How does a small protein cover a patch of valines and phenylalanines that is bordered by charged and polar groups? That is the problem posed by this site, built from helix, strand and loop residues of a SnoaL-like domain-containing protein. The binder is a 92-residue minibinder. All structures and binding effects here are a model's predictions, not measurements.

Target: MKTNLKFTVLTFLLLTITSCTGQSSKVDLLNENFPEAQQEVMETFGAIAQSLKDGDMDKLISFHAYGPKFTEFKNGERRNDDVANEEHERTVFGGVTEVVKFDANDLQVAVYGDVANVTFHSDFELKFGENLVVVNDQISLLFLKTLEGWKIVAEHHSPLNK

Starting binder, the first running best: SNSPPGYVTPQEARDVLFAAFKENGVGPNEIDLDFLSFFFKVYAILIRADGLIKISDLLDSADLAEALRKAPTTEAKERAFEDFLAELRRRQ

Folding the sequences together gives this model.
């Protein structure tokens, strides 16, 4: 009895270890929700908004993974690379003196493991001194989870039609 | 403003740009951020050592905007911009 019990427990432990270590399955990227990554991407999106509200352009830029894979299209214009994106972000958002409104309407955060596609309709109200600018765009931001956190690797912006 | 006659601060230059939008019936939701980015970049180049912008240089930037709108290719836009910068460098 004792010998059979010890052998049974050891065999069960070996089977469970083998099952855990020997099971290799492809994650169902389409149907899995990735709730932890969902939360992380939402927090990253909130931190991006806060960097603009704080006027912290270095922080705002830090949320981009610049390099040869970075790309942006907007308004039917030719491609912006990482240099053009950084110059635009620093030039325009560096001029913002107050964020009156920063709403991301119809927001969807679609996570596929270490990739996330964040899509929304912007309703931003930004002041440049006393002057108001209202930004109503359709926006797509592609995020990649890097060693330094979630970073934007691609952007698309176009006007939101009424 | 305490700026000398013929000179404005960078914010005053931006205020002039926004006043031009209003004069032409461009509402706050019709302002193109790429257009703002271009002019803000130009204005940053126009800033002198004293931190001010000469109004005559500000007016010349409107001519650049028209040249860029007329340029048929990205290469022609780049040439127009480089020509503008070269003229500014020559005058300084």
């Amino acid at each position: 009895m004792k010998t059979n019990l010890k052998f049974t427990v050891l065999t069960f432990l070996l089977l469970t270890i083998t099952s855990c270590t020997g099971q290799s399955s492809k994650v169902d990227l389409l149907n899995e929700n990735f709730p932890e990554a969902q939360q992380e991407v939402m927090e990253t999106f909130g931190a991006i908004a806060q960097s603009l509200k704080d006027g912290d352009m270095d922080k705002l830029i830090s949320f981009h993974a610049y390099g040869p894979k970075f790309t942006e299209f907007k308004n039917g214009e030719r491609r912006n690379d990482d240099v053009a994106n950084e110059e635009h972000e620093r030039t325009v958002f560096g001029g913002v003196t107050e964020v009156v409104k920063f709403d991301a309407n119809d927001l969807q955060v679609a996570v596929y493991g270490d990739v996330a596609n964040v899509t929304f309709h912007s309703d931003f109200e930004l002041k440049f001194g006393e002057n108001l600018v209202v930004v109503n765009d359709q926006i797509s931001l592609l995020f990649l989870k890097t060693l330094e956190g979630w970073k934007i690797v691609a952007e698309h912006h176009s006007p939101l039609n009424k | 403003s305490n700026s000398p006659p013929g000179y404005v601060t960078p914010q005053e230059a931006r205020d002039v740009l926004f006043a031009a939008f209003k004069e032409n019936g461009v509402g706050p939701n019709e302002i193109d951020l790429d257009f703002l980015s271009f002019f803000f970049k130009v204005y940053a180049i126009l800033i002198r050592a004293d931190g001010l912008i000469k109004i005559s240089d500000l007016l010349d930037s409107a001519d650049l905007a028209e040249a860029l709108r007329k340029a048929p290719t990205t290469e022609a836009k780049e040439r127009a911009f480089e020509d503008f910068l070269a003229e500014l460098r020559r005058r300084q």

Replacements always refer to the binder.

## Variant 1: helix 4

What does A62P do to predicted affinity? It lowers it sharply. Binder Ala62 has no steady target contact, yet with proline the model cannot place the binder reliably. Proline lacks a backbone NH and may disrupt helix 4, harming the interface indirectly.

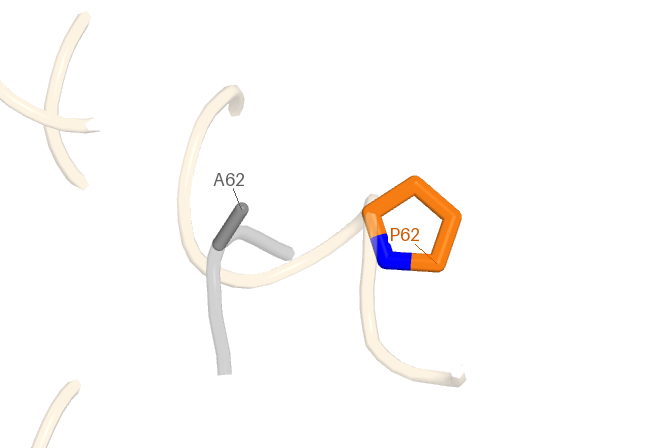
A62P overlaid on the earlier pose, with no target residue nearby; close-ups show old side chains gray, new ones orange and target residues blue. The close-ups each come from a single predicted structure, whose polar contacts are dashed; some don't hold up in repeat predictions, and the text doesn't count them.

## Variant 2: helices 1 and 2

Would Q11F/F18H/L33F/D34E be expected to bind less well than the running best? Yes, far less well. Originally, binder Gln11 grazes the target, Phe18 rests on target Phe128, Asn131 and Val133, Leu33 meets target Val135, and Asp34 forms a salt bridge with target Lys74. No dependable pose survives, and no single replacement can be blamed.

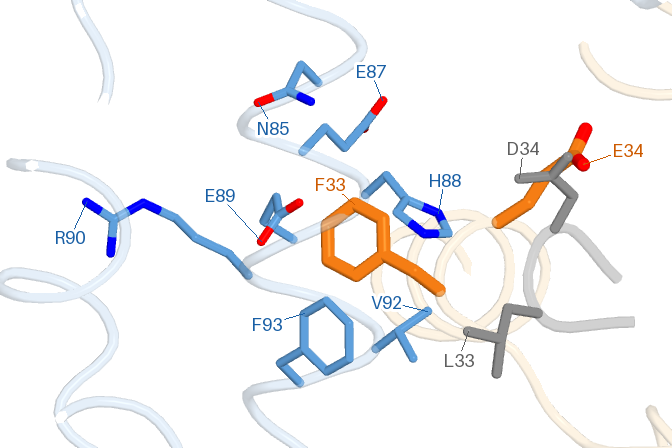
L33F/D34E overlaid on the earlier pose, near target Glu87, His88, Val92 and Phe93.

## Variant 3: helices 1 and 2 and a loop

How is the predicted effect of F18Y/F40N/K41S/T74D best summarised? Greatly reduced binding, with no convincing pose. Binder Phe40 lies against target Thr91 and Phe128, and Lys41 pairs with target Glu87. Asparagine and serine plausibly surrender that nonpolar cover and charge pairing, although the hydroxyl added to Phe18 or the change at peripheral Thr74 may contribute.

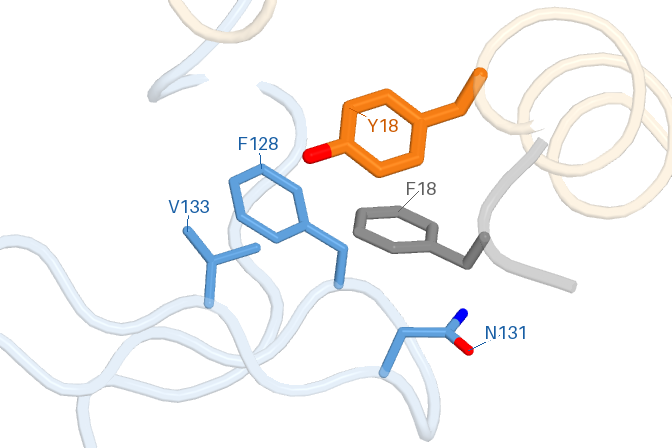
F18Y overlaid on the earlier pose, beside target Phe128, Asn131 and Val133.

## Variant 4: positions 18, 32, 33 and 36

Suppose F18Y/D32E/L33I/L36N were present: would the modelled binder be poorer? Yes, much poorer, and its placement becomes uncertain. Binder Asp32 only brushes target Asn75, whereas Leu36 covers target Phe128. Asparagine seems a poor partner for that ring, but Phe18 and Leu33 change too, so the cause is unresolved.

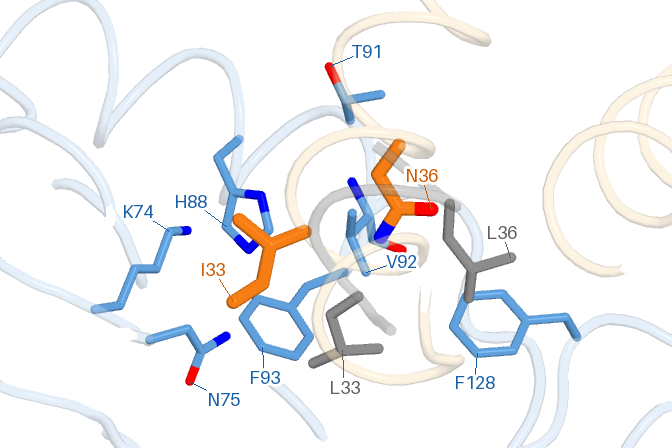
L33I/L36N overlaid on the earlier pose, near target Thr91, Val92, Phe93 and Phe128.

## Variant 5: the loop at position 28

Is it correct that P28M outperforms the running best in predicted binding? No, it falls far short. Binder Pro28 sits against target Leu132 and makes a backbone hydrogen bond to target Val134. Methionine is also nonpolar but yields no reliable pose, suggesting that proline's ring shapes the loop to meet this strand.

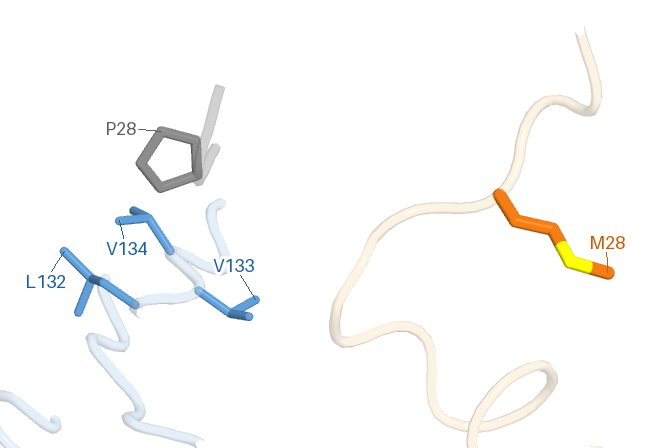
P28M overlaid on the earlier pose, beside target Leu132, Val133 and Val134.

## Variant 6: helices 1 and 5 and loops

What does R14L/I47E/A71G/F81Y do to computed affinity? It raises it, and this becomes the running best. Binder Arg14 has no steady contact, while leucine lightly touches target Phe128 and Asn131; the other three positions stay off the interface.

Binder Leu33 gains target Val92 and Phe128, and Pro28 gains side-on contact with target Val134. Meanwhile binder Phe18 leaves target Phe128, and Ser37 loses its hydrogen bond to target His88. Better nonpolar packing may explain the gain, but no replacement is isolated.

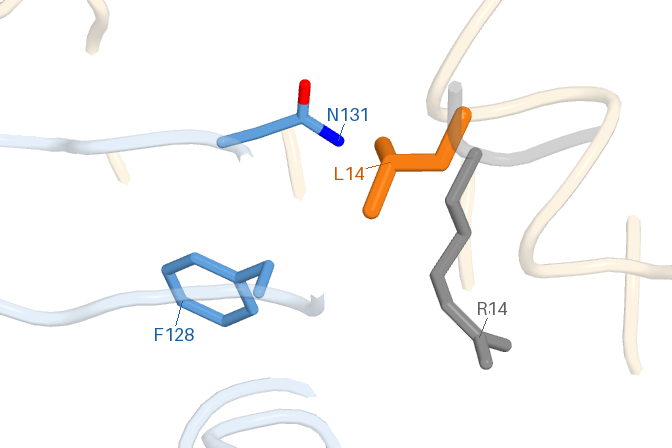
R14L beside target Phe128 and Asn131.

## Variant 7: positions 18 and 29

Would F18I/N29F be predicted to bind less well than the running best? Yes, by a wide margin. Binder Phe18 lies on target Asn131 and Val133, and Asn29 on target Val134. Both new side chains are hydrophobic, yet no credible pose emerges, so shape may matter as much as greasiness.

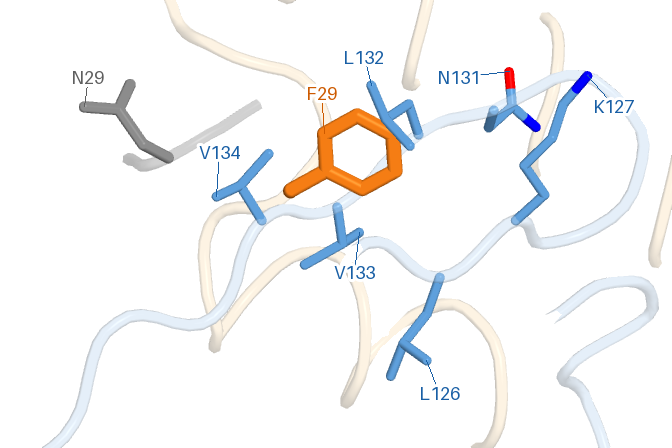
N29F overlaid on the earlier pose, near target Leu132, Val133 and Val134.

## Variant 8: helix 1

What, in brief, is the modelled consequence of L14M/D15G? Much weaker binding, without a trustworthy pose. Binder Asp15 hydrogen-bonds to target Asn131; glycine removes that side chain and tends to loosen helices. This seems likelier to matter than altering Leu14's glancing contact, though the two are not separated.

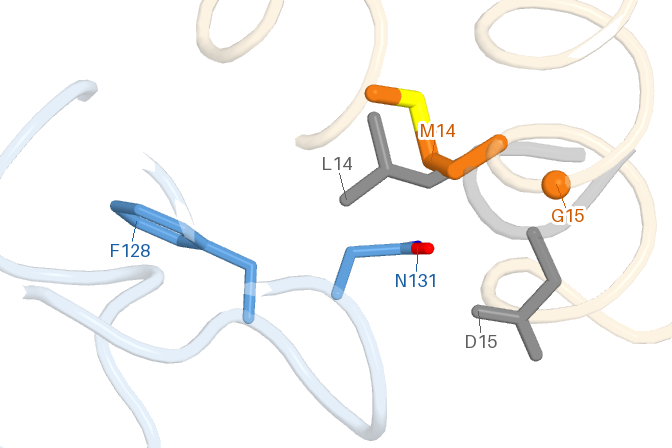
L14M/D15G beside target Phe128 and Asn131.

## Variant 9: position 45

With I45A present, would the binder be expected to do worse? No, better, and the replacement is carried forward. Neither isoleucine nor alanine steadily touches the target, so contacts do not explain this. Alanine's preference for helices might steady helix 2.

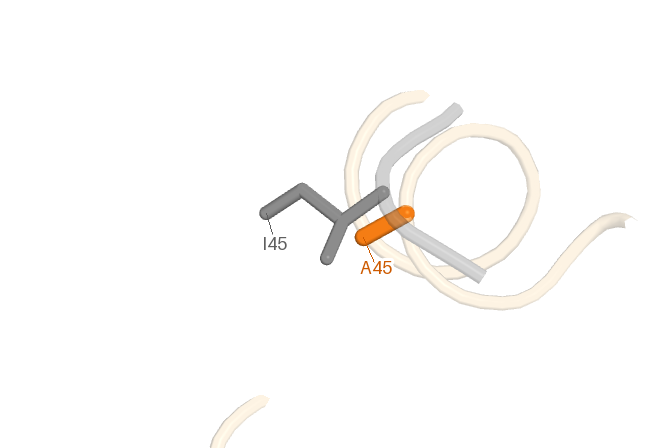
I45A, with no target residue close enough to draw.

## Variant 10: positions 38 and 43

Is it fair to say that F38D/Y43N beats the running best in predicted binding? Yes, and both replacements are kept. These helix 2 positions have no steady target contact before or after, and binder Leu33 even loses target Phe128. Polar groups may suit these positions better than aromatics, but the interface offers no explanation.

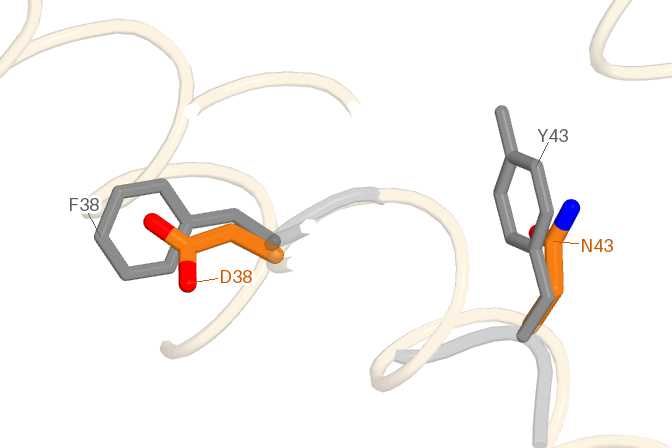
F38D/Y43N, with no target residue close enough to draw.

## Variant 11: positions 34 and 37

What does D34S/S37P do to modelled affinity? It lowers it greatly. Binder Ser34 gives up the salt bridge to target Lys74 for faint contacts with target Asn75, Glu77 and His88. Pro37 sits more snugly than serine against target His88, Thr91 and Val92. The lost charge pair, proline's strain on helix 2, or both probably outweigh that packing.

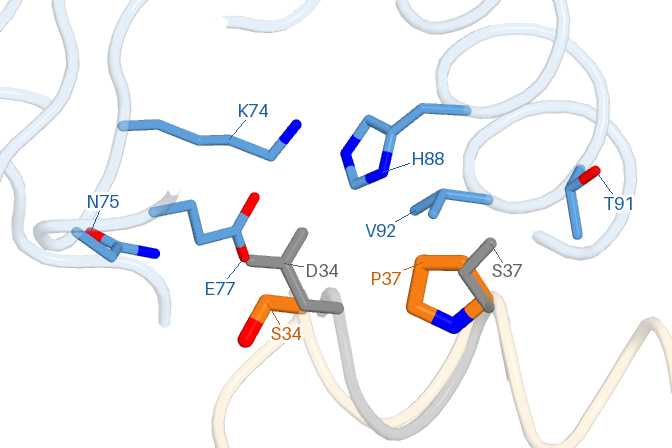
D34S/S37P among target Lys74, Asn75, Glu77, His88, Thr91 and Val92.

## Variant 12: the loop at position 31

Would I31K be expected to bind less well than the running best? Yes, less well. Binder Ile31 rests on target Val133, whereas lysine meets target Pro159. Binder Glu30 gains contacts along target Val134 to Asn136, including hydrogen bonds, but Pro28 and Asn29 lose packing on that strand. A nonpolar residue at 31 apparently keeps the loop seated.

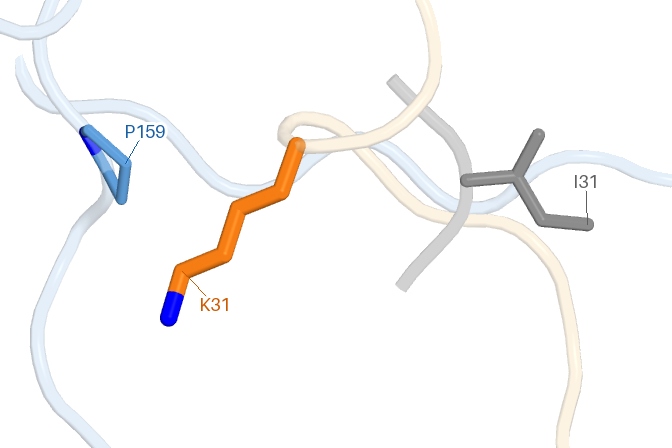
I31K near target Pro159, with the old binder overlaid on the new pose.

## Variant 13: position 41

How would you sum up the predicted effect of K41L? Sharply reduced binding. Binder Leu41 still touches target Glu87 and adds target Thr91, while binder Ser37 settles against target His88. The salt bridge to Glu87 is gone, however, and extra packing apparently cannot replace it.

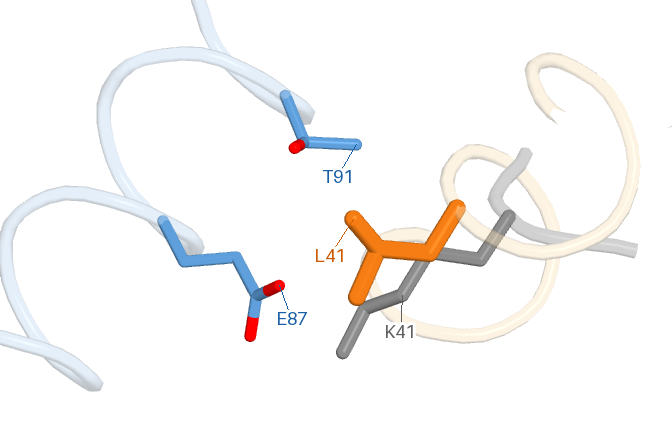
K41L beside target Glu87 and Thr91.

## Variant 14: positions 18 and 31

Suppose F18A/I31V were introduced: would computed binding be poorer? Yes, far poorer, with no reliable pose. Binder Phe18 and Ile31 both cover target Val133. Shrinking them together probably leaves it underpacked, though their shares of the loss are unknown.

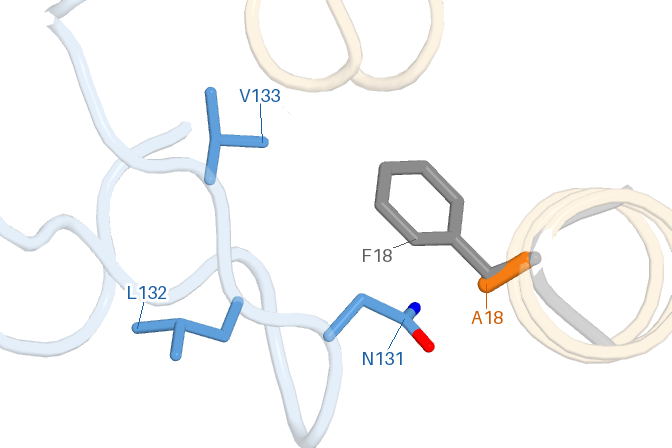
F18A overlaid on the earlier pose, beside target Asn131, Leu132 and Val133.

## Variant 15: positions 41 and 49

Is it correct that K41R/A49P outperforms the running best in the model? No, it is on par, and is not carried forward. Binder Arg41 keeps both the packing and the salt bridge with target Glu87, while loop position 49 stays off the interface. Together with K41L, this suggests that positive charge is what counts at 41.

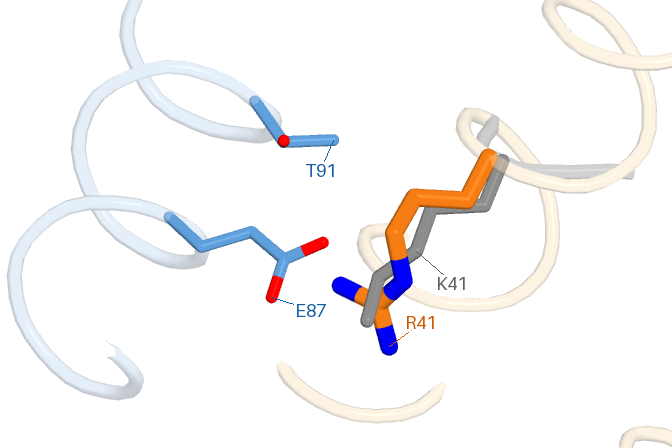
K41R beside target Glu87 and Thr91.

## Variant 16: positions 8 and 14

What does V8I/L14R do to predicted affinity? It lowers it. Binder position 8 has no steady contact either way. The restored Arg14 grazes target Asn131 but not Phe128, and binder Gln11 loses its hydrogen bond to target Phe128's backbone, although Ser37 regains its bond to target His88. This supports leucine at 14 without excluding an effect of V8I.

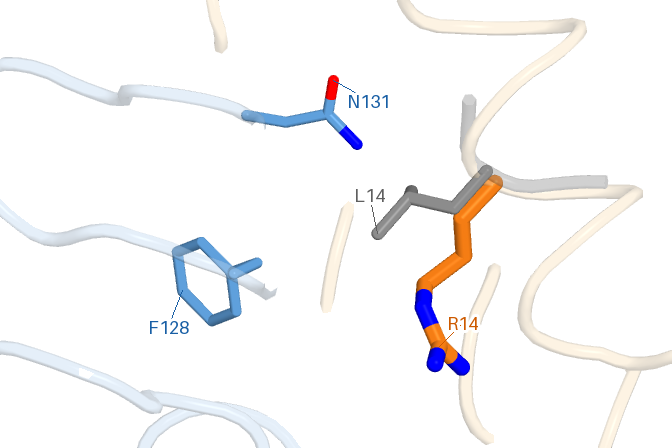
L14R beside target Phe128 and Asn131.

## Variant 17: the loop and helix 2

Would P28A/I31T/L33K/D34E be predicted to bind less well than the running best? Yes, far less well, and no dependable pose is found. Binder Leu33 nestles against target Val92, Phe93 and Val135, an unpromising place for lysine's charge. The loop also loses proline and isoleucine, and the acid facing target Lys74 lengthens, so several causes are possible.

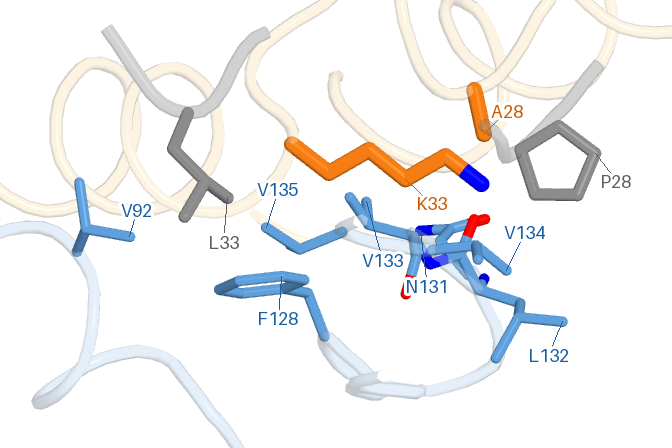
P28A/L33K overlaid on the earlier pose, near target Val92, Phe128 and Leu132 to Val135.

## Variant 18: positions 28 and 31

What is the expected binding consequence of P28E/I31V? A large reduction, with the binder's position left uncertain. Binder Pro28 spans target Leu132, Val133 and Val134; glutamate brings charge and flexibility to that nonpolar stretch. This fits the P28M result, though trimming Ile31 may contribute.

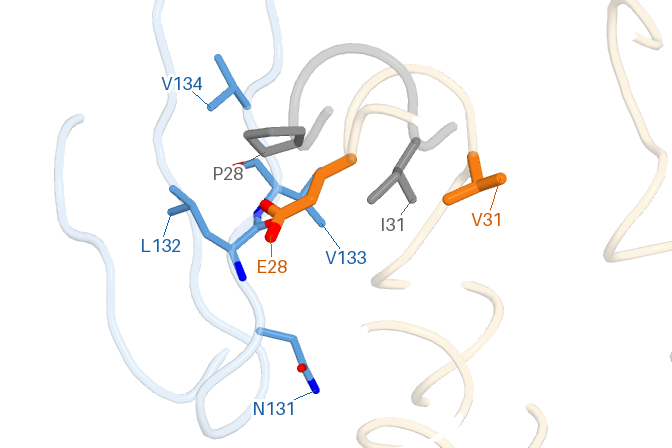
P28E/I31V overlaid on the earlier pose, beside target Asn131 to Val134.

## What the target wants

The overall best is variant 10, carrying R14L/F38D/Y43N/I45A/I47E/A71G/F81Y. It is predicted to bind far better than the starting design, with a confidently modelled interface.

Final binder: SNSPPGYVTPQEALDVLFAAFKENGVGPNEIDLDFLSDFFKVNAALERADGLIKISDLLDSADLAEALRKGPTTEAKERAYEDFLAELRRRQ

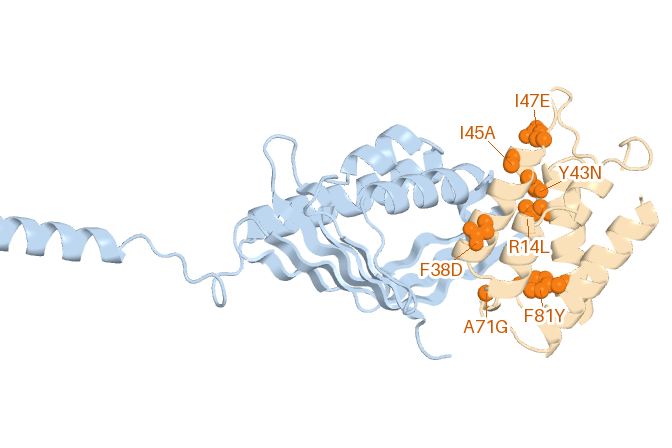
The final complex, with the target pale blue, the binder pale orange and side chains that differ from the start as orange spheres.

The predictions favor a fitted nonpolar core. Binder Phe18, Pro28 and Ile31 cover target Val133 and its neighbors, with Pro28's backbone bonded to target Val134. Binder Leu33 meets target Val92, Phe93 and Val135, while Leu36 and Phe40 cover target Phe128.

At the rim, they favor lysine or arginine at binder position 41 for target Glu87, Asp34 for target Lys74, and hydrogen bonds from binder Asp15 to target Asn131 and from Gln11 to target Phe128's backbone. Single replacements support positions 28, 31 and 41; the rest is inferred from contacts and grouped changes.

The predictions disfavor replacing Pro28, shrinking the core or making it polar, trading salt bridges for packing, and putting proline into helices. The gains come with leucine at the interface's edge and changes away from the target, leaving the main contact residues in place.